# Side-chain changes in a minibinder against 2-amino-3-ketobutyrate coenzyme A ligase

The starting design was a 77-residue minibinder with four helices, modelled against bacterial 2-amino-3-ketobutyrate coenzyme A ligase. All structures were predicted, and every outcome reflects a computed interface score rather than a measurement.

Target sequence: MRQRSRPYLFSNTLAPAVAAGSIKAIELIENDTFLRDKLFENTKLFASLISDIGLEAEFKGSPIIPIMLYDEHKAVKMARLMYESGVYVVAFSYPVVPKGKARIRTQMSAALSTDDIRFVVEKFKEAKAKM

Starting binder sequence: SNEEDIAMLEFFLEAVKNGGGIIVNKKYIERLKKLIPEVVELMDKVQENQEDPEKVKELEEEIEKLLEEEIERKLNQ

Predicted complex (target, then binder):
Amino acid sequence: MRQRSRPYLFSNTLAPAVAAGSIKAIELIENDTFLRDKLFENTKLFASLISDIGLEAEFKGSPIIPIMLYDEHKAVKMARLMYESGVYVVAFSYPVVPKGKARIRTQMSAALSTDDIRFVVEKFKEAKAKM
Amino acid sequence: SNEEDIAMLEFFLEAVKNGGGIIVNKKYIERLKKLIPEVVELMDKVQENQEDPEKVKELEEEIEKLLEEEIERKLNQ
Repeated sequence: MRQRSRPYLFSNTLAPAVAAGSIKAIELIENDTFLRDKLFENTKLFASLISDIGLEAEFKGSPIIPIMLYDEHKAVKMARLMYESGVYVVAFSYPVVPKGKARIRTQMSAALSTDDIRFVVEKFKEAKAKM
Repeated sequence: SNEEDIAMLEFFLEAVKNGGGIIVNKKYIERLKKLIPEVVELMDKVQENQEDPEKVKELEEEIEKLLEEEIERKLNQ
């Protein structure tokens, strides 16, 4: 929820650099830092939990976490199982990514709670078991 | 509630623009269906066409357009 003095992070629409001396500019910088830190924490948690259930995910400082499945059919099947469980994800396969490098690409958000992240990971665990 | 809907729509729009979102539970999908049922219909079509990356790209661009239009509509209320 946006407050007068605390804008929140959306996509690439938030201002990265702000002119010095503006009360509004200072408020934007402070809110951006909070949301950026929350995004980083959420992404780190997600990658850790995904790894704990035996799926290949690597946190490299980006909120985009690929879950590597390699086989196109496995990626498509997992994406469908996830959607049936209430989690919208998309499989990426050739030619969008190199052949044999199929994956589910996820993006974290500062808006996700810890409970939301744990729910998603549990659904990935259930989907993995059905593979 | 209007601000909560805008935040949800912008979250989903960001995820779609980056090639795959996470909608974390059925409550969000149910709310999205109430706001823009056409988007959920397109999400169903994405799942039906996951073997066709070019078709998925086309469908997600349509989803993006619809989400942007609804966000704009709500901001103008």

Binder helix 3 lay across target Y83 and Y88, meeting one or both rings through M43, D44, V46 and Q47. In the following loop, Q50 hydrogen-bonded to the backbone of target V89 and A91, and E51 formed a salt bridge with target R80. Helix 4 set P53 against target P95 and V96, while E60 hydrogen-bonded to target Y88. Helix 1 reached target Y88, R105, Q107 and S109.

Each design was made from, and compared with, the best one so far, called the incumbent. Residues belong to the binder unless marked as the target's.

## Helices 1 and 3

E10R+E48D scored level with the starting design, which remained the incumbent. E10 had only grazed target F10, and arginine found no steady partner. E48 had made a backbone hydrogen bond to target R80, whereas D48 kept only a marginal contact, suggesting some tolerance at both positions.

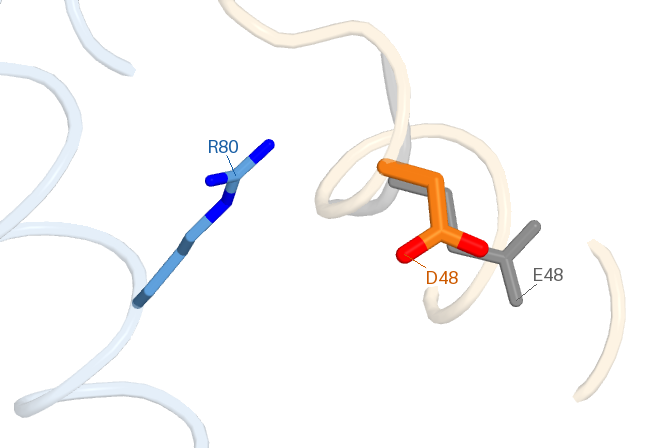
E48D beside target R80, with the old side chain in gray, the new one in orange and the target in blue. Each close-up shows one of several predicted models, with close polar atoms joined by dashes; the text goes by what most predictions agree on, which may be fewer bonds.

V46D+E51K scored far below the incumbent. V46 had rested against target Y88, and E51 had touched target V76 while pairing with target R80. The variant could not be placed reliably. A carboxylate at a nonpolar contact and a lysine facing an arginine were both plausible liabilities, but their effects were not separated.

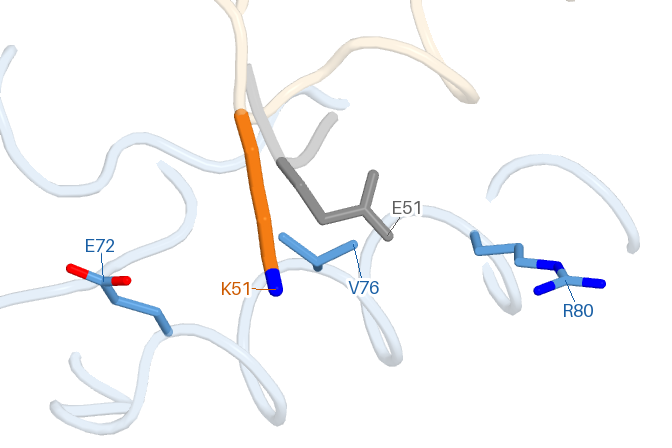
E51K with target E72, V76 and R80.

V24K+V46S was also far inferior by the score, and its pose was uncertain. V24 had lightly touched target G86, V87 and F119, so lysine brought a charge to a largely nonpolar spot. Serine offered target Y88 less hydrophobic surface than valine. Two setbacks involving V46 hinted that it needed to stay nonpolar, although each included another change.

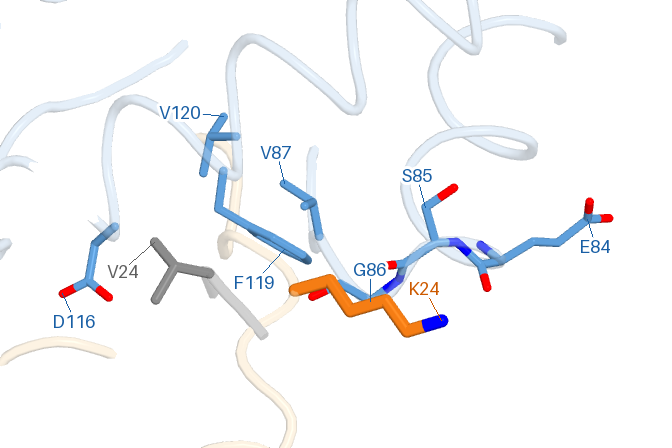
V24K, laid onto the earlier design's pose, near target G86, V87, D116 and F119.

F11R+E14K scored about the same as the incumbent and was not kept. F11 had packed against target S109, and arginine lay against target A111 instead. Position 14 skimmed target Q107 with either charge. Added positive charge on this part of helix 1 thus produced no salt bridge and no evident benefit.

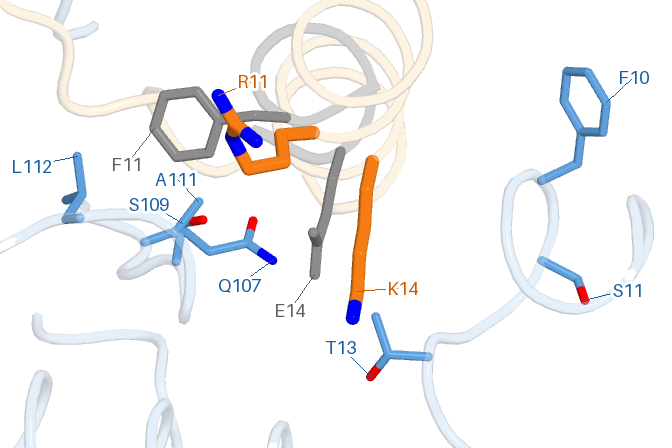
F11R+E14K near target Q107, S109, A111 and L112.

F12W left the score essentially unchanged, so phenylalanine stayed. Both aromatic side chains packed against target Y88. The larger indole reached no additional partner, suggesting that phenylalanine already supplied what this contact could use.

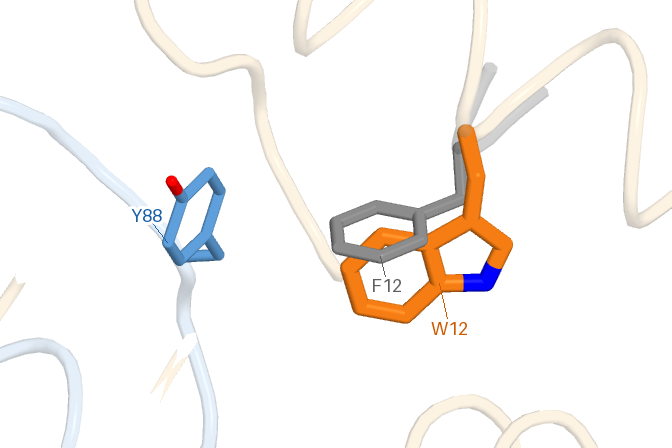
F12W beside target Y88.

## The surface around target G86 and Y88

I23L+I63V scored on a par with the incumbent and was set aside. Leucine, like isoleucine, made only glancing contact with target V87 and Y88 from loop position 23. Shortening I63 in helix 4 removed a faint contact with target Y88. A backbone hydrogen bond appeared between N25 and target G86, without a net gain from these conservative changes.

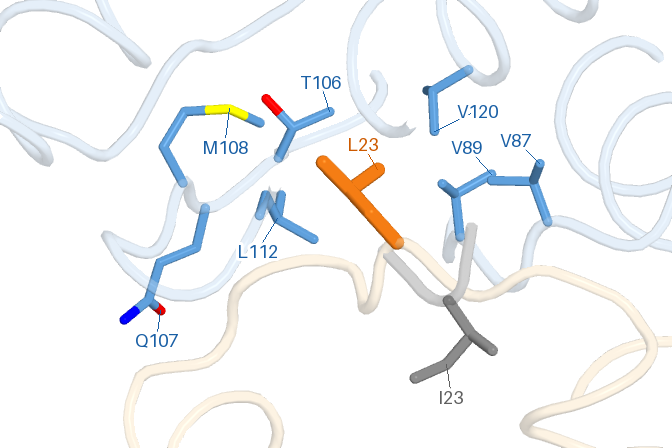
I23L among target V87, V89, M108, L112 and V120.

Y28F+E60F scored below the incumbent and gave no dependable pose. Y28 had been just within reach of target D116, and E60 had hydrogen-bonded to target Y88. Phenylalanine has no polar group to offer either partner, which may have mattered, but the loss could not be assigned to one position.

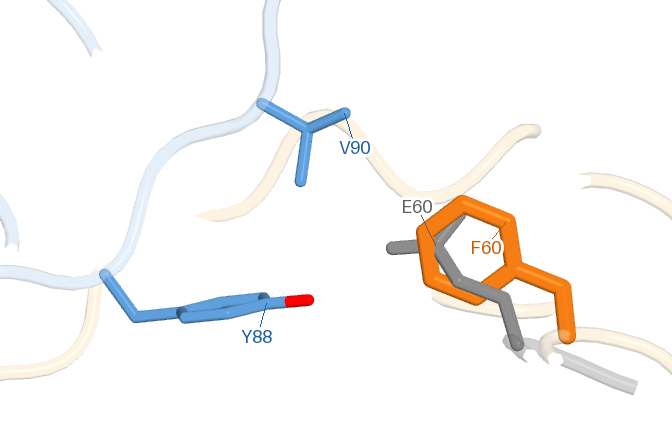
E60F beside target Y88 and V90.

F11D+K26L was superior by the score and became the incumbent. In helix 2, leucine settled against target G86, which lysine had only brushed. Glycine leaves its backbone exposed, a surface that could suit a nonpolar side chain. Meanwhile, D11 gave up the phenylalanine's packing against target S109 and made no steady contact. Either the new packing or the removal of the bulky ring could have helped.

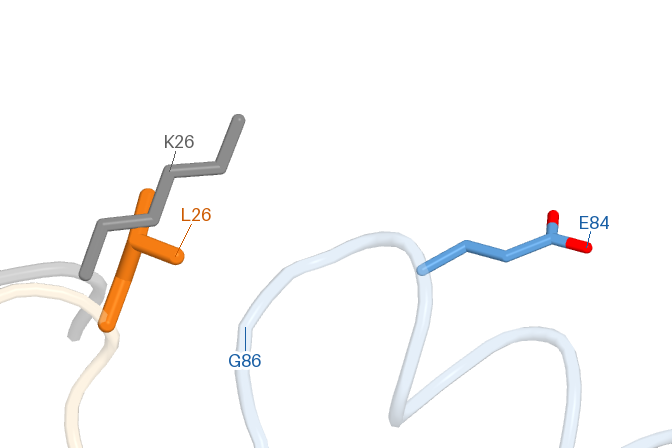
K26L beside target E84 and G86.

## Helices 3 and 4 and their connecting loop

M43R+E48D scored far below the new incumbent, with no trustworthy placement on the target. M43 had lain against target Y83 and Y88, and E48 had made its backbone hydrogen bond to target R80. Because E48D had been tolerated in an earlier pairing, suspicion fell mainly on the charge introduced beside the two rings, although M43R was not tested alone.

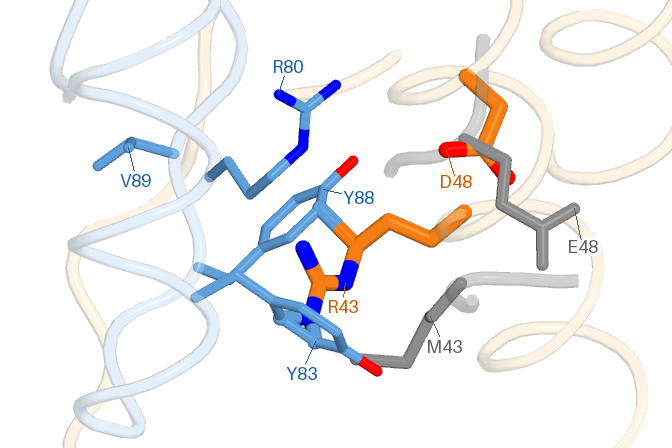
M43R+E48D with target R80, Y83, Y88 and V89.

P53E was far inferior by the score. At the start of helix 4, proline had fitted against target S93, P95 and V96, and glutamate retained only the last of these. E48 and E51 also lost their bonds to target R80, and E51 came close to the like-charged target E72. The compact, rigid proline probably both matched this target loop and held the preceding binder residues in position.

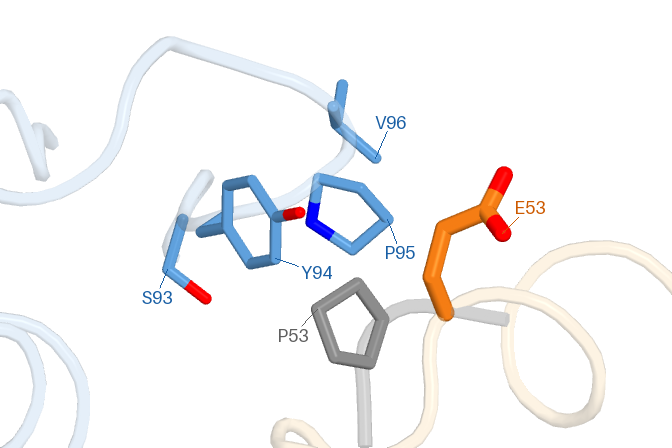
P53E beside target S93, Y94, P95 and V96.

Q47L+Q50A scored far below the incumbent as well. Q47 had packed against target R80 and Y83, while Q50 had touched target V76 and hydrogen-bonded to the backbone of target V89 and A91. The variant's pose was too uncertain to show new contacts. Both replacements were shorter than glutamine, so lost reach was one possible cause.

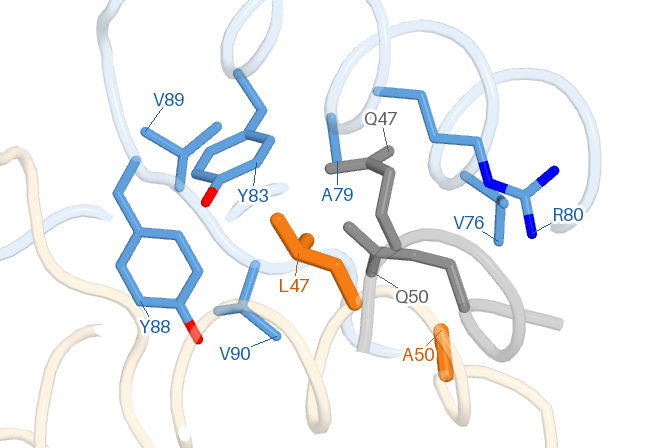
Q47L+Q50A near target V76, A79, R80, Y83 and V89.

Q50M+E60H scored above the incumbent and replaced it. M50 exchanged the glutamine's hydrogen bonds for packing against target V76, A79, V90 and A91, a nonpolar patch apparently suited to a long, flexible side chain. H60 kept the hydrogen bond to target Y88 and added contact with target V90. Elsewhere, D11 gained a hydrogen bond to target S109, and I29 packed against target G86. The gain belonged to the two changes jointly.

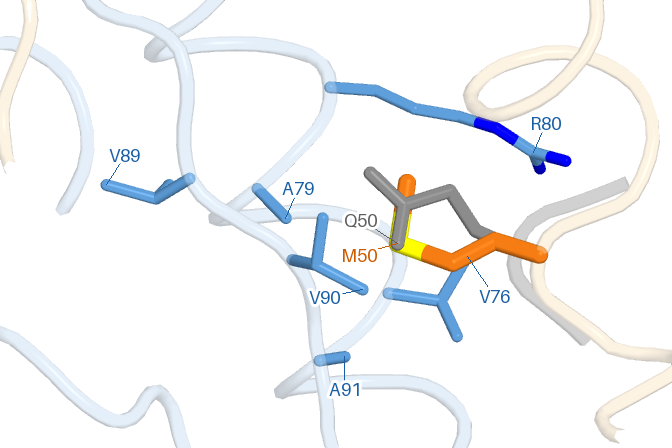
Q50M among target V76, A79, V90 and A91.

With E69K, the design scored level with the incumbent, and the change was dropped. Neither side chain at this helix 4 position had a lasting contact with the target, which probably explains why reversing the charge made no difference.

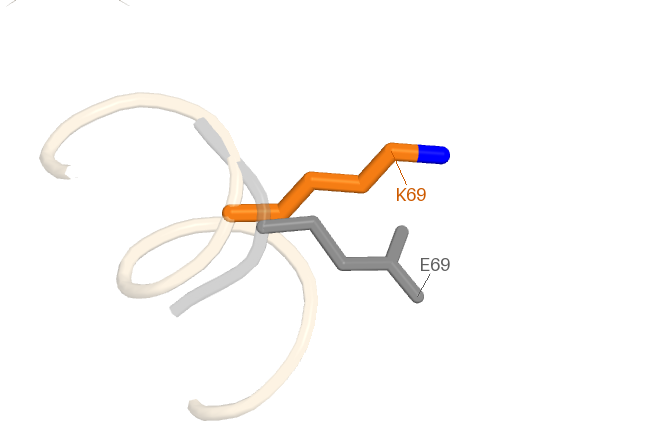
E69K, with no target residue close enough to be drawn.

## The loop after helix 1 and its flanks

G20A was superior by the score and was carried forward. Glycine had scarcely reached target R105, whereas alanine packed against it. As the only change, the added methyl group could be credited with the gain. It probably filled a small gap beside the arginine and may also have made the loop less flexible.

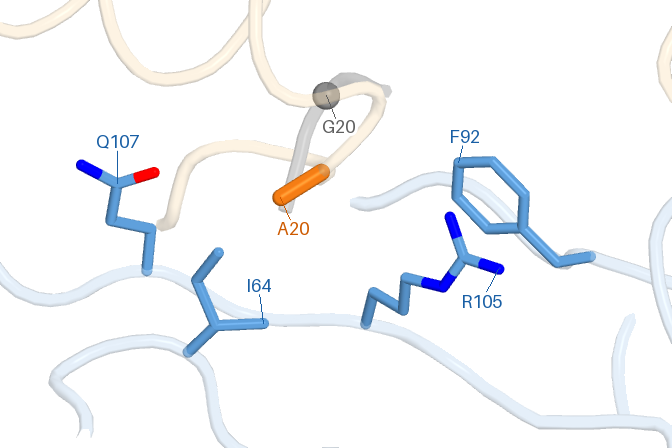
G20A near target I64, F92, R105 and Q107, with the old binder laid onto the new pose.

V24L+L26R scored above that design and became the incumbent in turn. Where valine had made only light contacts, L24 packed against target Y88 and formed a backbone-to-backbone hydrogen bond with it. R26 lost the leucine's packing against target G86 but kept a backbone hydrogen bond to the same residue.

Farther away, A7 met target L35, and D11 and Y28 hydrogen-bonded to the backbone of target A110 and A111, respectively. I29 lost its packing against target G86, and H60 its bond to target Y88. The pair may have seated the loop more favorably, with effects spreading into the helices.

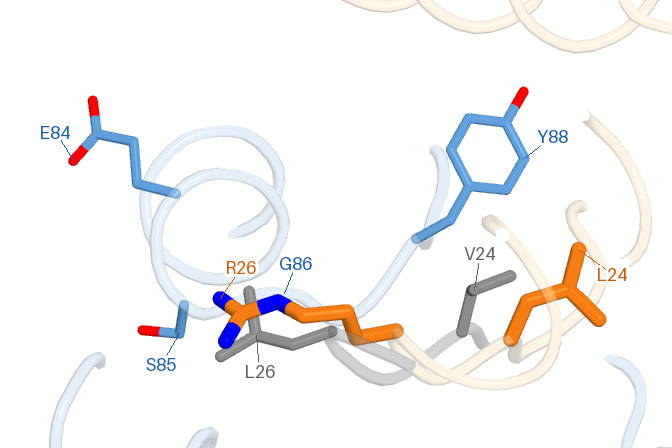
V24L+L26R beside target E84, S85, G86 and Y88.

A15T+G21L scored far below the incumbent, and the pose shifted. G21 had formed backbone-to-backbone hydrogen bonds with target R105 and Q107, whereas leucine packed against target V87, T106, M108 and V120. T15 lost the alanine's contact with target Q107, and A7 and D11 parted from target L35 and S109. New contacts, including E10 against target R4, did not compensate. Glycine may have allowed a close approach to the target strand that leucine prevented, though threonine could also have contributed.

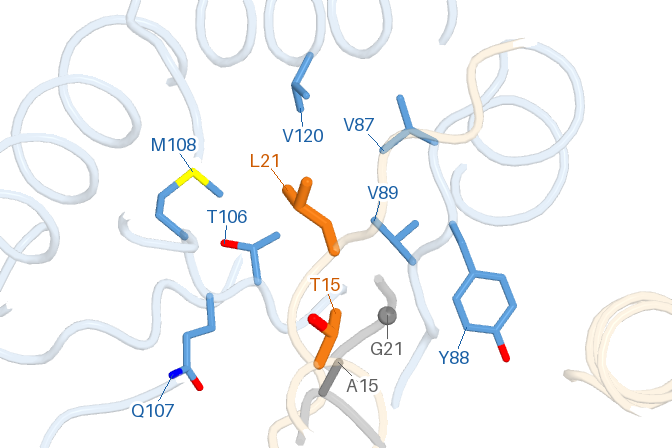
A15T+G21L near target V87, T106, Q107, M108 and V120, with the old binder laid onto the new pose.

E14Q+A15T was inferior by the score. Q14 lost the glutamate's slight contact with target Q107, while T15 packed against that residue as alanine had. Helices 2, 3 and 4 gained contacts, but A7 left target L35, and D11 lost both its packing against target S109 and its bond to target A110. The bulkier, beta-branched threonine may have unsettled helix 1 in both designs that carried it, although neither isolated it.

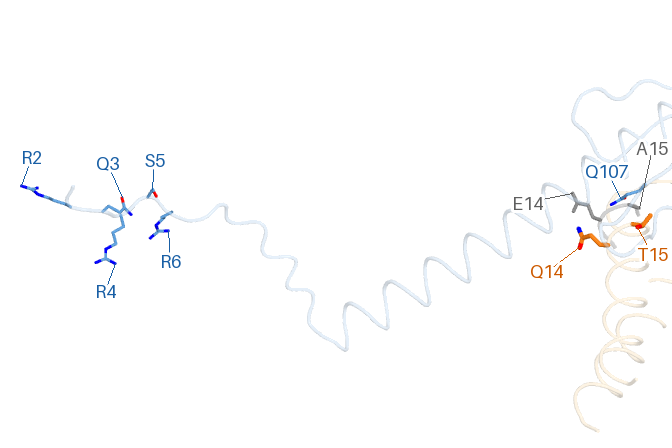
E14Q+A15T near target R2, Q3, R4, S5, R6 and Q107.

## The helices facing target Y83, Y88 and V90

I29L+V46G scored far below the incumbent. L29 firmed up a marginal contact with target G86, and H60 gained contacts with target Y88 and V90. However, glycine removed the packing that V46 now made against target V90, and links from A7, D11 and I22 to the target were lost. Glycine could both leave a cavity and destabilize helix 3, consistent with the poor scores of the other paired changes that removed this valine.

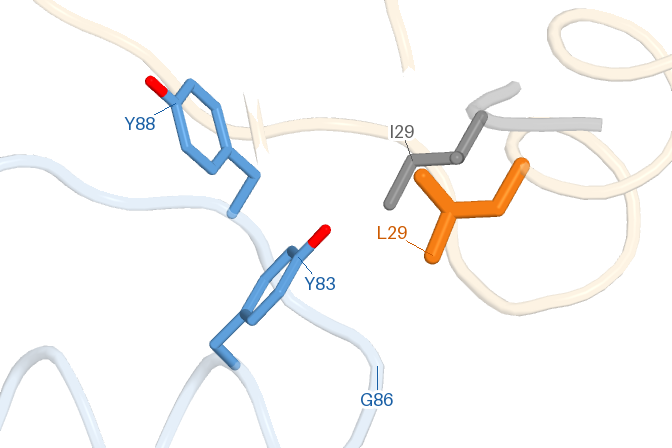
I29L beside target Y83, G86 and Y88.

E3A+Q47M was superior by the score, and both changes were kept. M47 preserved the backbone hydrogen bond to target R80 and the packing against target Y83 and Y88. It traded the glutamine's bond to the backbone of target V89 for contact with target V90, plausibly a better match to these aromatic and aliphatic surroundings. In helix 1, E3 had grazed target N31, and alanine had no steady partner.

A20 also gained packing against target I64, as did I23 against target V89 and L112. N18 lost its bond to target Q107, and E51 its contact with target V76. The separate contributions of the two changes remained unresolved.

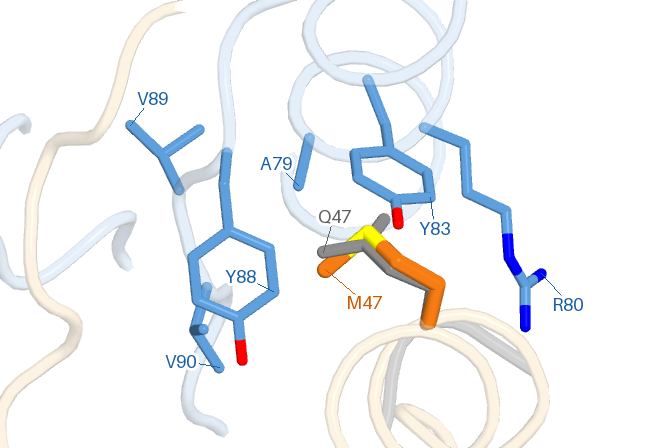
Q47M among target R80, Y83, Y88, V89 and V90.

## The interface as a whole

This last design was the best overall and scored far above the start. It carried E3A+F11D+G20A+V24L+K26R+Q47M+Q50M+E60H.

Final binder sequence: SNAEDIAMLEDFLEAVKNGAGIILNRKYIERLKKLIPEVVELMDKVMENMEDPEKVKELHEEIEKLLEEEIERKLNQ

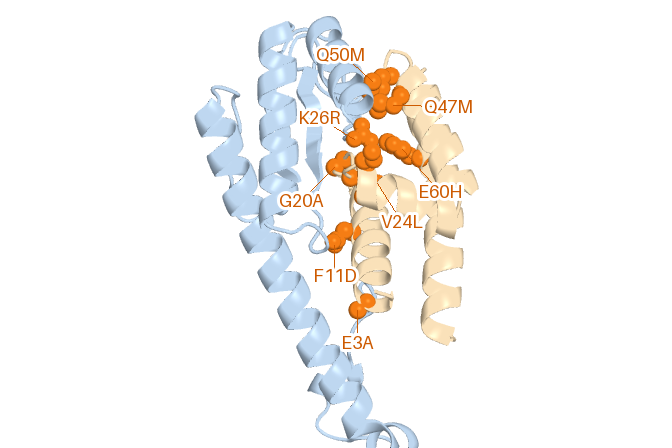
The final complex, with the target in pale blue, the binder in pale orange and side chains that differ from the start as orange spheres.

The predictions favored a binder loop lying close enough to pair with the target backbone. G21 bonded to target R105 and Q107, L24 to target Y88, and the nearby R26 to target G86. This stretch did best with a small alanine at 20, glycine at 21 and aliphatic side chains at 23 and 24, with I23 nestled among target F46, V89, M108, L112 and V120. Polar groups flanked it, as D11 bonded to target S109 and A110, N25 to target D116, and Y28 to target A111.

Across target V76, A79, Y83, Y88 and V90, the predictions favored nonpolar side chains: valine at 46 and long, flexible methionines at 43, 47 and 50. Around them, acidic D44 and E51 paired with target Y83 and R80, respectively, while P53 met target P95 and H60 met target F92.

Single changes gave the most direct support to alanine at 20 and proline at 53, and the other preferences were inferred from paired changes or contacts. With that caution, the predictions argued against charge at 43, a polar residue or glycine at 46, shortening 47 and 50 together, a positive charge at 51, glutamate at 53, added bulk at 15 and 21, and phenylalanine at both 28 and 60. Predicted binding was strongest when nonpolar packing was extended while the loop's backbone pairing and the salt bridge to target R80 stayed intact.